Researcher: A phenylalanine sits between two prolines in a loop of this target, a lipocalin family protein from Pontibacter. The binder is a nanobody, and both chains are numbered sequentially.

The target sequence: MKLTTIRSLLFALSILSFLTSCEKDEEDSELSRTELLTAETWNGDRILIGGQDAADYPGAANLVPDPKSLRITFNTDGTFTGQYTQNGQTIPASGNWELSEDEQTITGDFFGLASEAEIETLTTSNLNLTTTVQLPNFPFPLPAELRLVR

The starting nanobody: EVQLQASGGGFVQPGGSLRLSCAASGYLGDLPIVGWFRQAPGKEREFVSAILRRLGGRTYYADSVKGRFTISRDNSKNTVYLQMNSLRAEDTATYYCAPISIFASDPLKQPPDYWGQGTQVTVSS

How do they meet?

Modeller: Every structure and binding effect here comes from computational prediction rather than measurement. That phenylalanine, target Phe140, lies against binder Phe47, Ala50, Tyr60 and Ile100. The binder's CDR2 meets target Pro143, while CDR3 reaches target Phe138 and the stretch from Ile49 to Ala60.

Researcher: What is the binding outcome of Leu52→Arg/Ser101→Arg?

Modeller: A large predicted reduction. Leu52 in CDR2 originally rests on target Gly50 and Pro143, and Ser101 in CDR3 grazes target Phe138. The mutant has no reliable pose. Long, charged side chains may suit these nonpolar surfaces poorly, but the starting design stays our working design without our knowing which mutation matters.

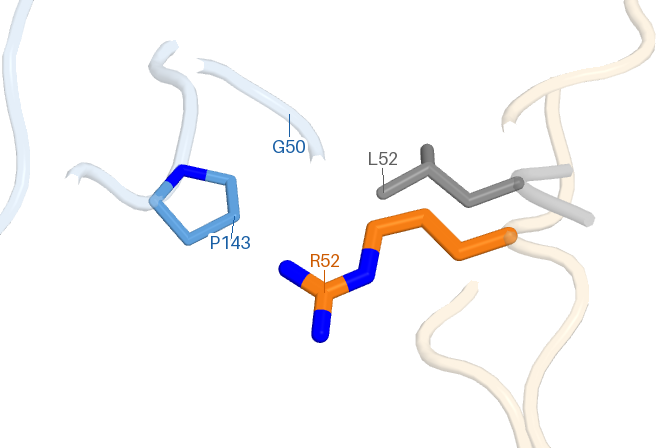
Leu52→Arg near target Gly50 and Pro143, with the old side chain gray, the new one orange and target residues blue. In every panel, a dashed line is a polar contact in that particular model; the description keeps to bonds found in a majority of the models.

Researcher: Is binding preserved with Ile33→Pro/Leu52→Asp/Pro107→Asp?

Modeller: No, the prediction falls sharply, again without a trustworthy pose. Aspartates replace Leu52 and Pro107, which lies on target Phe138, and proline replaces a CDR1 residue that only brushes the target. Burying charge may be costly, though the mutations cannot be separated.

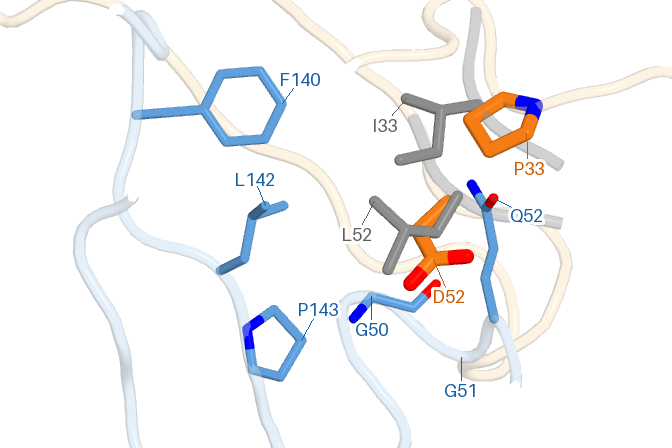
Ile33→Pro/Leu52→Asp laid onto the earlier pose, near target Gly50, Gln52, Phe140 and Pro143.

Researcher: Does Ile102→Pro hurt binding?

Modeller: No, predicted binding is essentially unchanged. This CDR3 isoleucine touches target Ile49, Gln52, Phe138 and Leu142, while proline keeps only Ile49 and Gln52. The other contacts seem dispensable in this setting, but nothing is gained, so Ile102 stays.

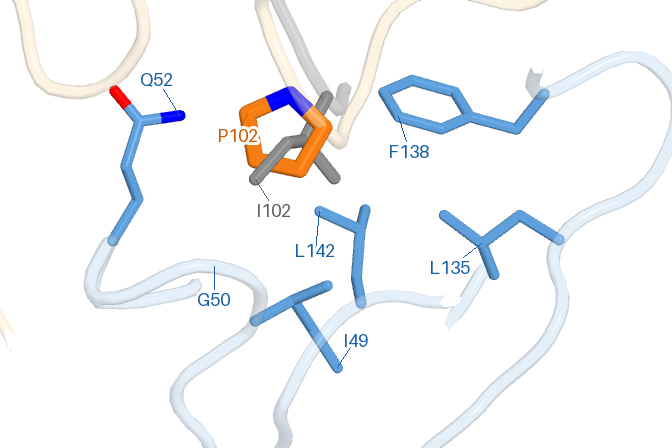
Ile102→Pro beside target Ile49, Gln52, Phe138 and Leu142.

Researcher: Does Ile100→Trp undermine what the working design does well?

Modeller: No, it keeps pace in the prediction. The larger CDR3 side chain retains target Phe138 and Phe140 and adds Pro139. Binder Ile33 gains contact with Phe138 as binder Pro107 loses it, so the packing may simply be redistributed. Ile100 remains.

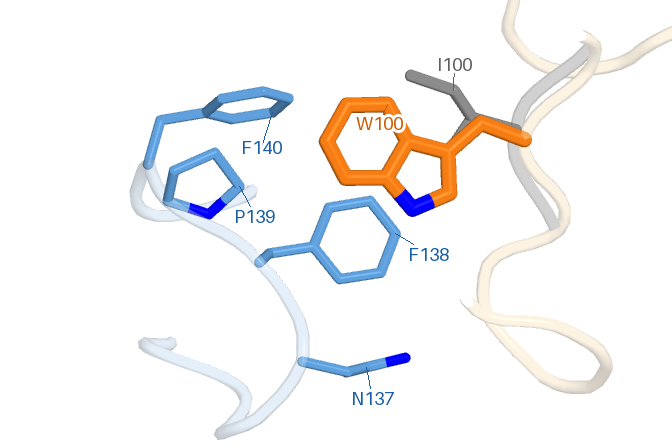
Ile100→Trp beside target Phe138, Pro139 and Phe140.

Researcher: What comes of Phe103→Tyr?

Modeller: A predicted improvement. The CDR3 ring still sits among target Ile49, Gln52, Ala54, Tyr57 and Ala60, and now hydrogen-bonds to the Gln52 backbone. Binder Tyr60 also gains a bond to the backbone of target Pro141. The added hydroxyl plausibly anchors the ring without sacrificing packing. This becomes the working design.

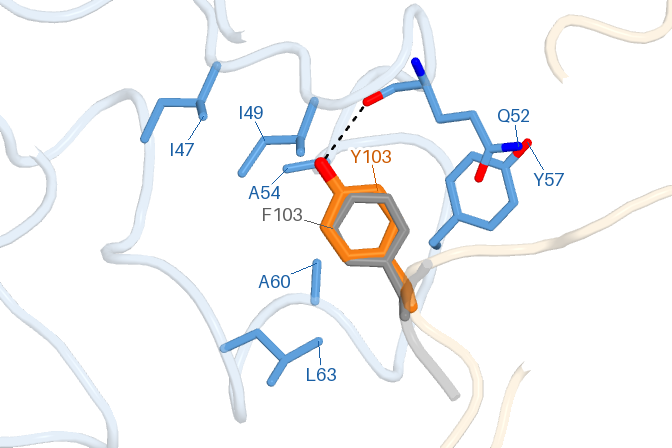
Phe103→Tyr among target Ile49, Gln52, Ala54, Tyr57 and Ala60.

Researcher: Does binding hold up with Ser101→Asp/Tyr103→Pro?

Modeller: No, it is predicted to weaken. The pose shifts, and proline meets target Pro58, Gly59 and Leu63, giving up the tyrosine's contacts and hydrogen bond. Asp101 just skims target Phe138, where serine skimmed Gln52 and Tyr57. The missing ring is the likelier cause, by inference.

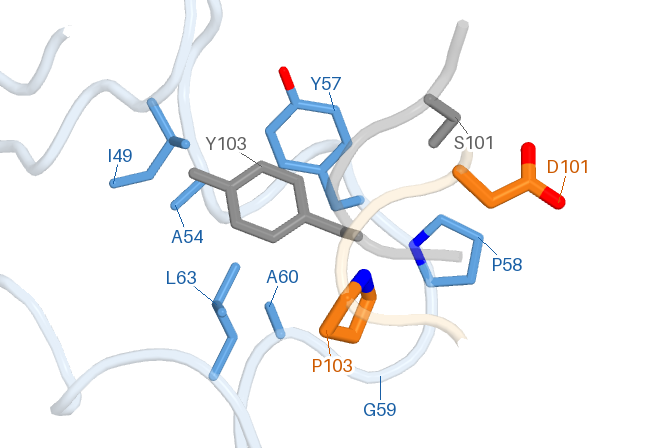
Ser101→Asp/Tyr103→Pro near target Ile49, Tyr57, Pro58, Gly59 and Leu63.

Researcher: Does Leu55→Tyr/Ile102→Val/Pro107→Val hurt binding?

Modeller: No, it is predicted to help, and all three mutations carry forward. Leu55 in CDR2 touches only target Pro143. Tyrosine also covers Gly50, Gly51 and Glu145, hydrogen-bonding to Glu145 and the Gly51 backbone. Glycines leave backbone exposed, which should suit a flat ring with a polar tip. Val102 keeps the isoleucine's packing but loses a backbone bond to target Asn137, and Val107 lets go of target Asn137 and Phe138. Tyr55 looks the likeliest contributor, though it is not isolated.

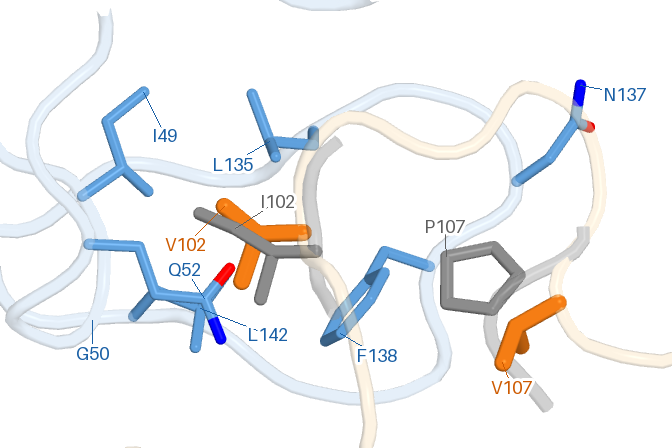
Ile102→Val/Pro107→Val near target Ile49, Gln52, Asn137, Phe138 and Leu142.

Researcher: Does Leu52→Tyr/Tyr103→Phe undermine the working design?

Modeller: Yes, severely, according to the prediction. Tyr52 spreads from target Pro143 onto Gly50, Phe140 and Leu142. However, the working design's Tyr103 bonds to the backbone of target Ile49, Gln52 and Ala54, and phenylalanine loses those bonds along with contact to Leu63 and Val64. That fits the earlier benefit of the hydroxyl, although Tyr52 may share the blame.

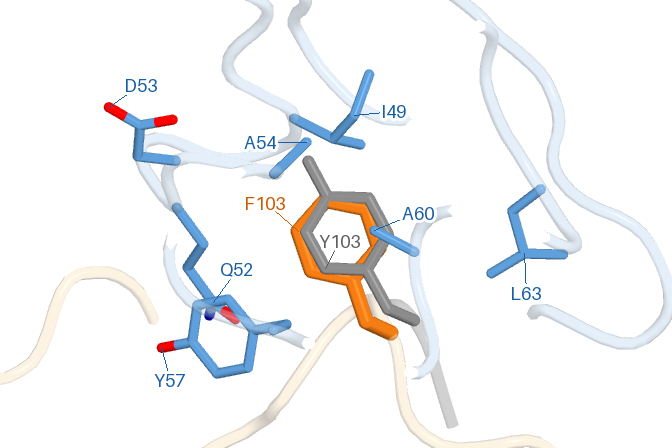
Tyr103→Phe among target Ile49, Gln52, Ala54, Tyr57 and Leu63.

Researcher: What is the outcome of Pro32→Thr/Tyr55→Gln/Val102→Pro?

Modeller: A steep drop in predicted binding. Thr32 in CDR1 trades packing against target Gln52 for a hydrogen bond. Gln55 makes no lasting contact, and binder Arg54 loses its salt bridge to target Glu145. Pro102 releases target Phe138 and Leu142 and, lacking an amide hydrogen, drops the backbone bond to Gln52. Since proline was tolerated there earlier, I suspect position 55 most.

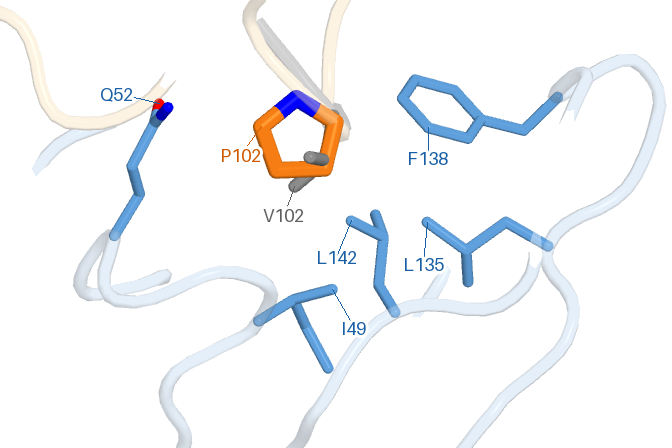
Val102→Pro beside target Ile49, Gln52, Phe138 and Leu142.

Researcher: Is binding preserved with Pro32→Tyr/Ser101→Asp?

Modeller: Preserved and improved, in the prediction. Tyr32 keeps the proline's contact with target Gln52 and extends over Gly51. Asp101 settles against target Tyr57, which serine only grazed. Either could help by covering more of the site's edge, and both enter the working design.

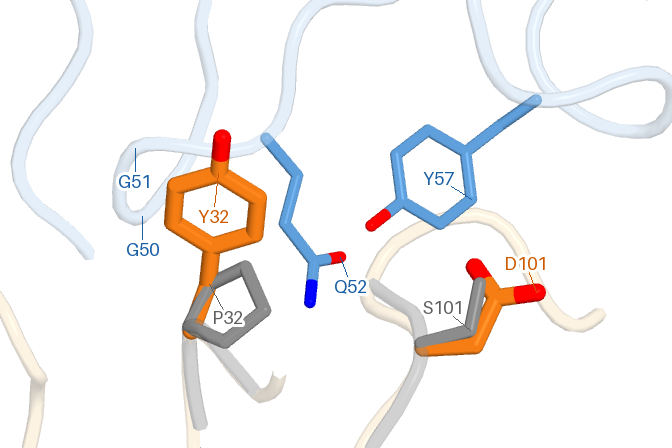
Pro32→Tyr/Ser101→Asp near target Gly50, Gly51, Gln52 and Tyr57.

Researcher: Does Tyr103→Val hurt binding?

Modeller: Yes, the predicted loss is large. Valine still touches target Tyr57, Gly59, Ala60 and Leu63, but no longer reaches Ile49, Gln52, Ala54 or Val64. The tyrosine's hydrogen bonds vanish, as do the backbone bonds from binder Ile100 and Val102 to target Gln52. This single mutation suggests that Tyr103 also holds its CDR3 neighbours in place.

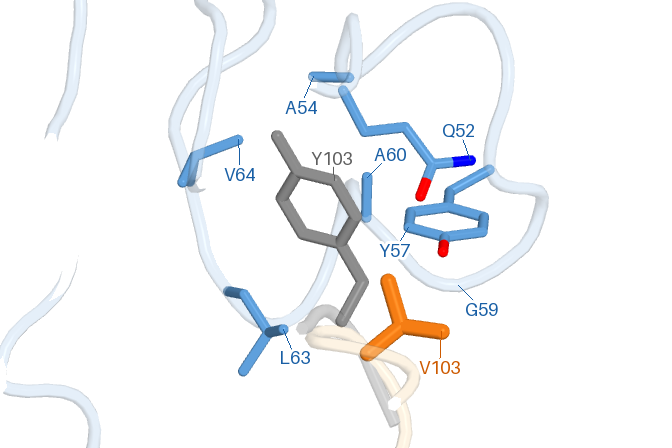
Tyr103→Val near target Gln52, Ala54, Tyr57, Ala60 and Leu63.

Researcher: Does Tyr55→Ala/Asp101→Ser undermine the working design?

Modeller: Yes, modelled binding is far weaker. Alanine scarcely reaches target Pro143 and abandons Gly50, Gly51 and Glu145, while Ser101 loosens the contact with target Tyr57. Serine was present in earlier working designs, so losing Tyr55 probably matters more.

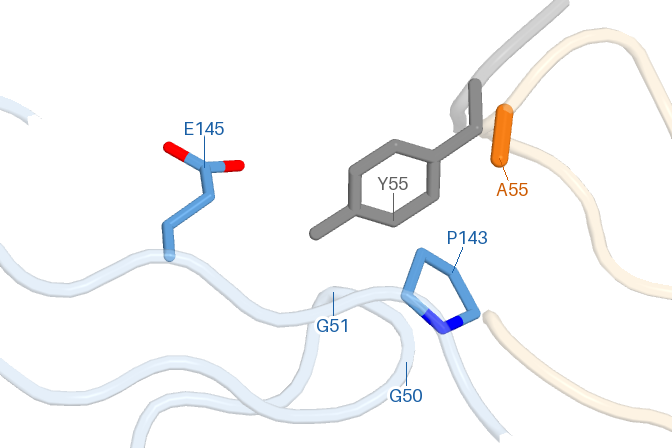
Tyr55→Ala near target Gly50, Gly51, Pro143 and Glu145.

Researcher: What does Val102→His/Ser105→Phe/Asp106→Leu do?

Modeller: It reduces predicted binding. His102 keeps the valine's packing, adds target Gly50, and bonds to the Ile49 backbone instead of to Gln52. Further along CDR3, Phe105 meets target Pro136 where serine brushed Asn137, and position 106 stays out of steady contact. Binder Ile100 also loses its bond to target Gln52, so the bulkier residues may unsettle the loop.

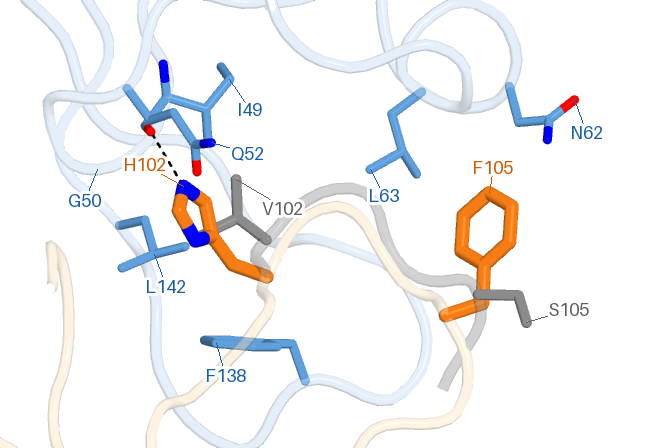
Val102→His/Ser105→Phe near target Ile49, Gly50, Gln52, Phe138 and Leu142.

Researcher: Is binding preserved with Arg54→Tyr/Tyr103→Asp?

Modeller: No, it is expected to be much weaker. In CDR2, Tyr54 makes no persistent contact, giving up the salt bridge to target Glu145 while removing a like charge near target Arg147. Asp103 touches target Tyr57, Gly59 and Ala60 and bonds to the Gly59 backbone, but loses the tyrosine's bonds. A short, charged group probably fills this largely nonpolar spot poorly, though both mutations may contribute.

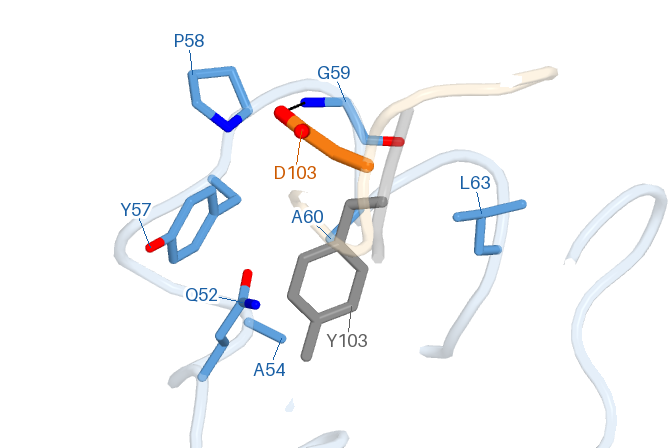
Tyr103→Asp near target Gln52, Ala54, Tyr57, Gly59 and Ala60.

Researcher: Does Leu52→Phe/Tyr55→Asn/Ile100→Leu hurt binding?

Modeller: Yes, heavily, in the prediction. Phe52 adds target Gly50, Phe140 and Leu142, and Leu100 keeps its contacts while adding Phe140. But Asn55 disengages, and binder Arg54 again loses target Glu145. Extra packing around Phe140 apparently cannot replace Tyr55, or a ring at 52 is itself unwelcome.

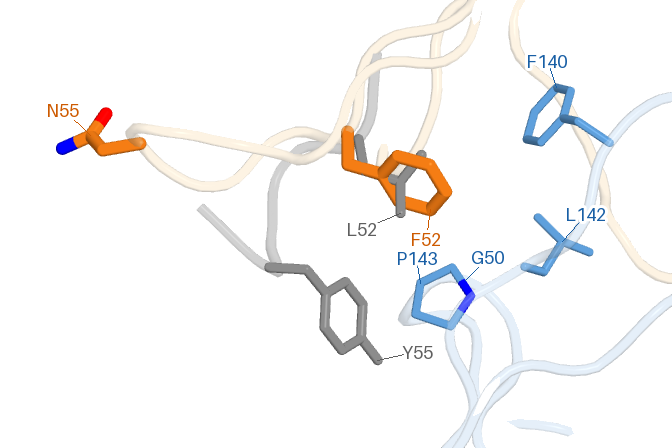
Leu52→Phe/Tyr55→Asn, with the old binder laid onto the new pose, near target Gly50, Phe140, Leu142 and Pro143.

Researcher: Does Tyr32→Phe/Ile33→Phe/Val102→Thr undermine the working design?

Modeller: Yes, predicted binding declines. Phe32 keeps target Gly51 and Gln52, while Phe33 leaves Gly50 for Phe138, Phe140 and Leu142. Thr102 adds a hydrogen bond to target Gln52 but stops touching Ile49 and Phe138. A polar group may fit there less well than valine, but the contacts do not single out a cause.

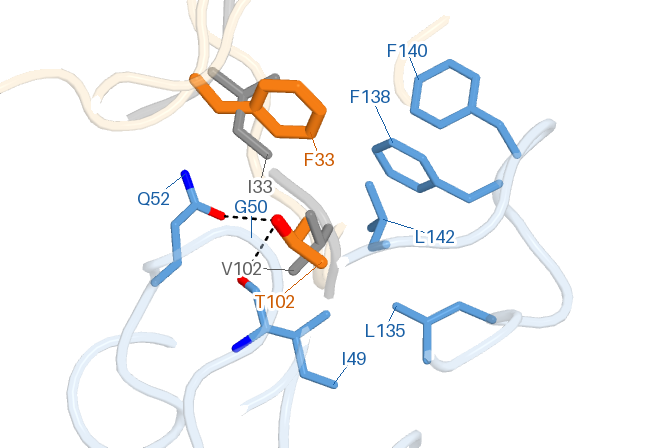
Ile33→Phe/Val102→Thr near target Ile49, Gln52, Phe138, Phe140 and Leu142.

Researcher: Which design comes out best overall?

Modeller: The one carrying Pro32→Tyr/Leu55→Tyr/Ser101→Asp/Ile102→Val/Phe103→Tyr/Pro107→Val. It is predicted to bind far better than the start, with a confidently modelled interface.

Its sequence: EVQLQASGGGFVQPGGSLRLSCAASGYLGDLYIVGWFRQAPGKEREFVSAILRRYGGRTYYADSVKGRFTISRDNSKNTVYLQMNSLRAEDTATYYCAPIDVYASDVLKQPPDYWGQGTQVTVSS

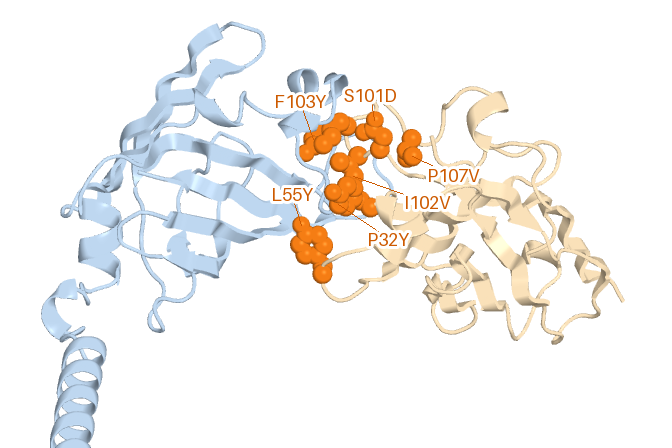
The final complex, with the target pale blue, the binder pale orange and the side chains that differ from the start as orange spheres.

Researcher: So what does this target want from a binder?

Modeller: The predictions favor tyrosines that combine packing with hydrogen bonds to exposed target backbone. The firmest case is binder Tyr103, lying between target Ile49 and Val64 and bonding to Ile49, Gln52 and Ala54. Next is binder Tyr55, spanning target Gly50, Gly51, Pro143 and Glu145, though its evidence comes from combined mutations.

Around them, the favored design has binder Tyr32 over target Gly51 and Gln52, Asp101 against target Tyr57, and Arg54 paired with target Glu145. Modest hydrophobic residues at binder 100 and 102 cover target Phe138 and bond through their backbones to Gln52, while binder Phe47, Ala50 and Tyr60 surround target Phe140.

The predictions argue against shrinking either key tyrosine or removing the hydroxyl at 103. Charged or aromatic replacements for binder Leu52 also warrant caution, as they appear only in poorly faring combinations. Simply adding bulk against the target's Phe138 and Phe140 brings no predicted gain.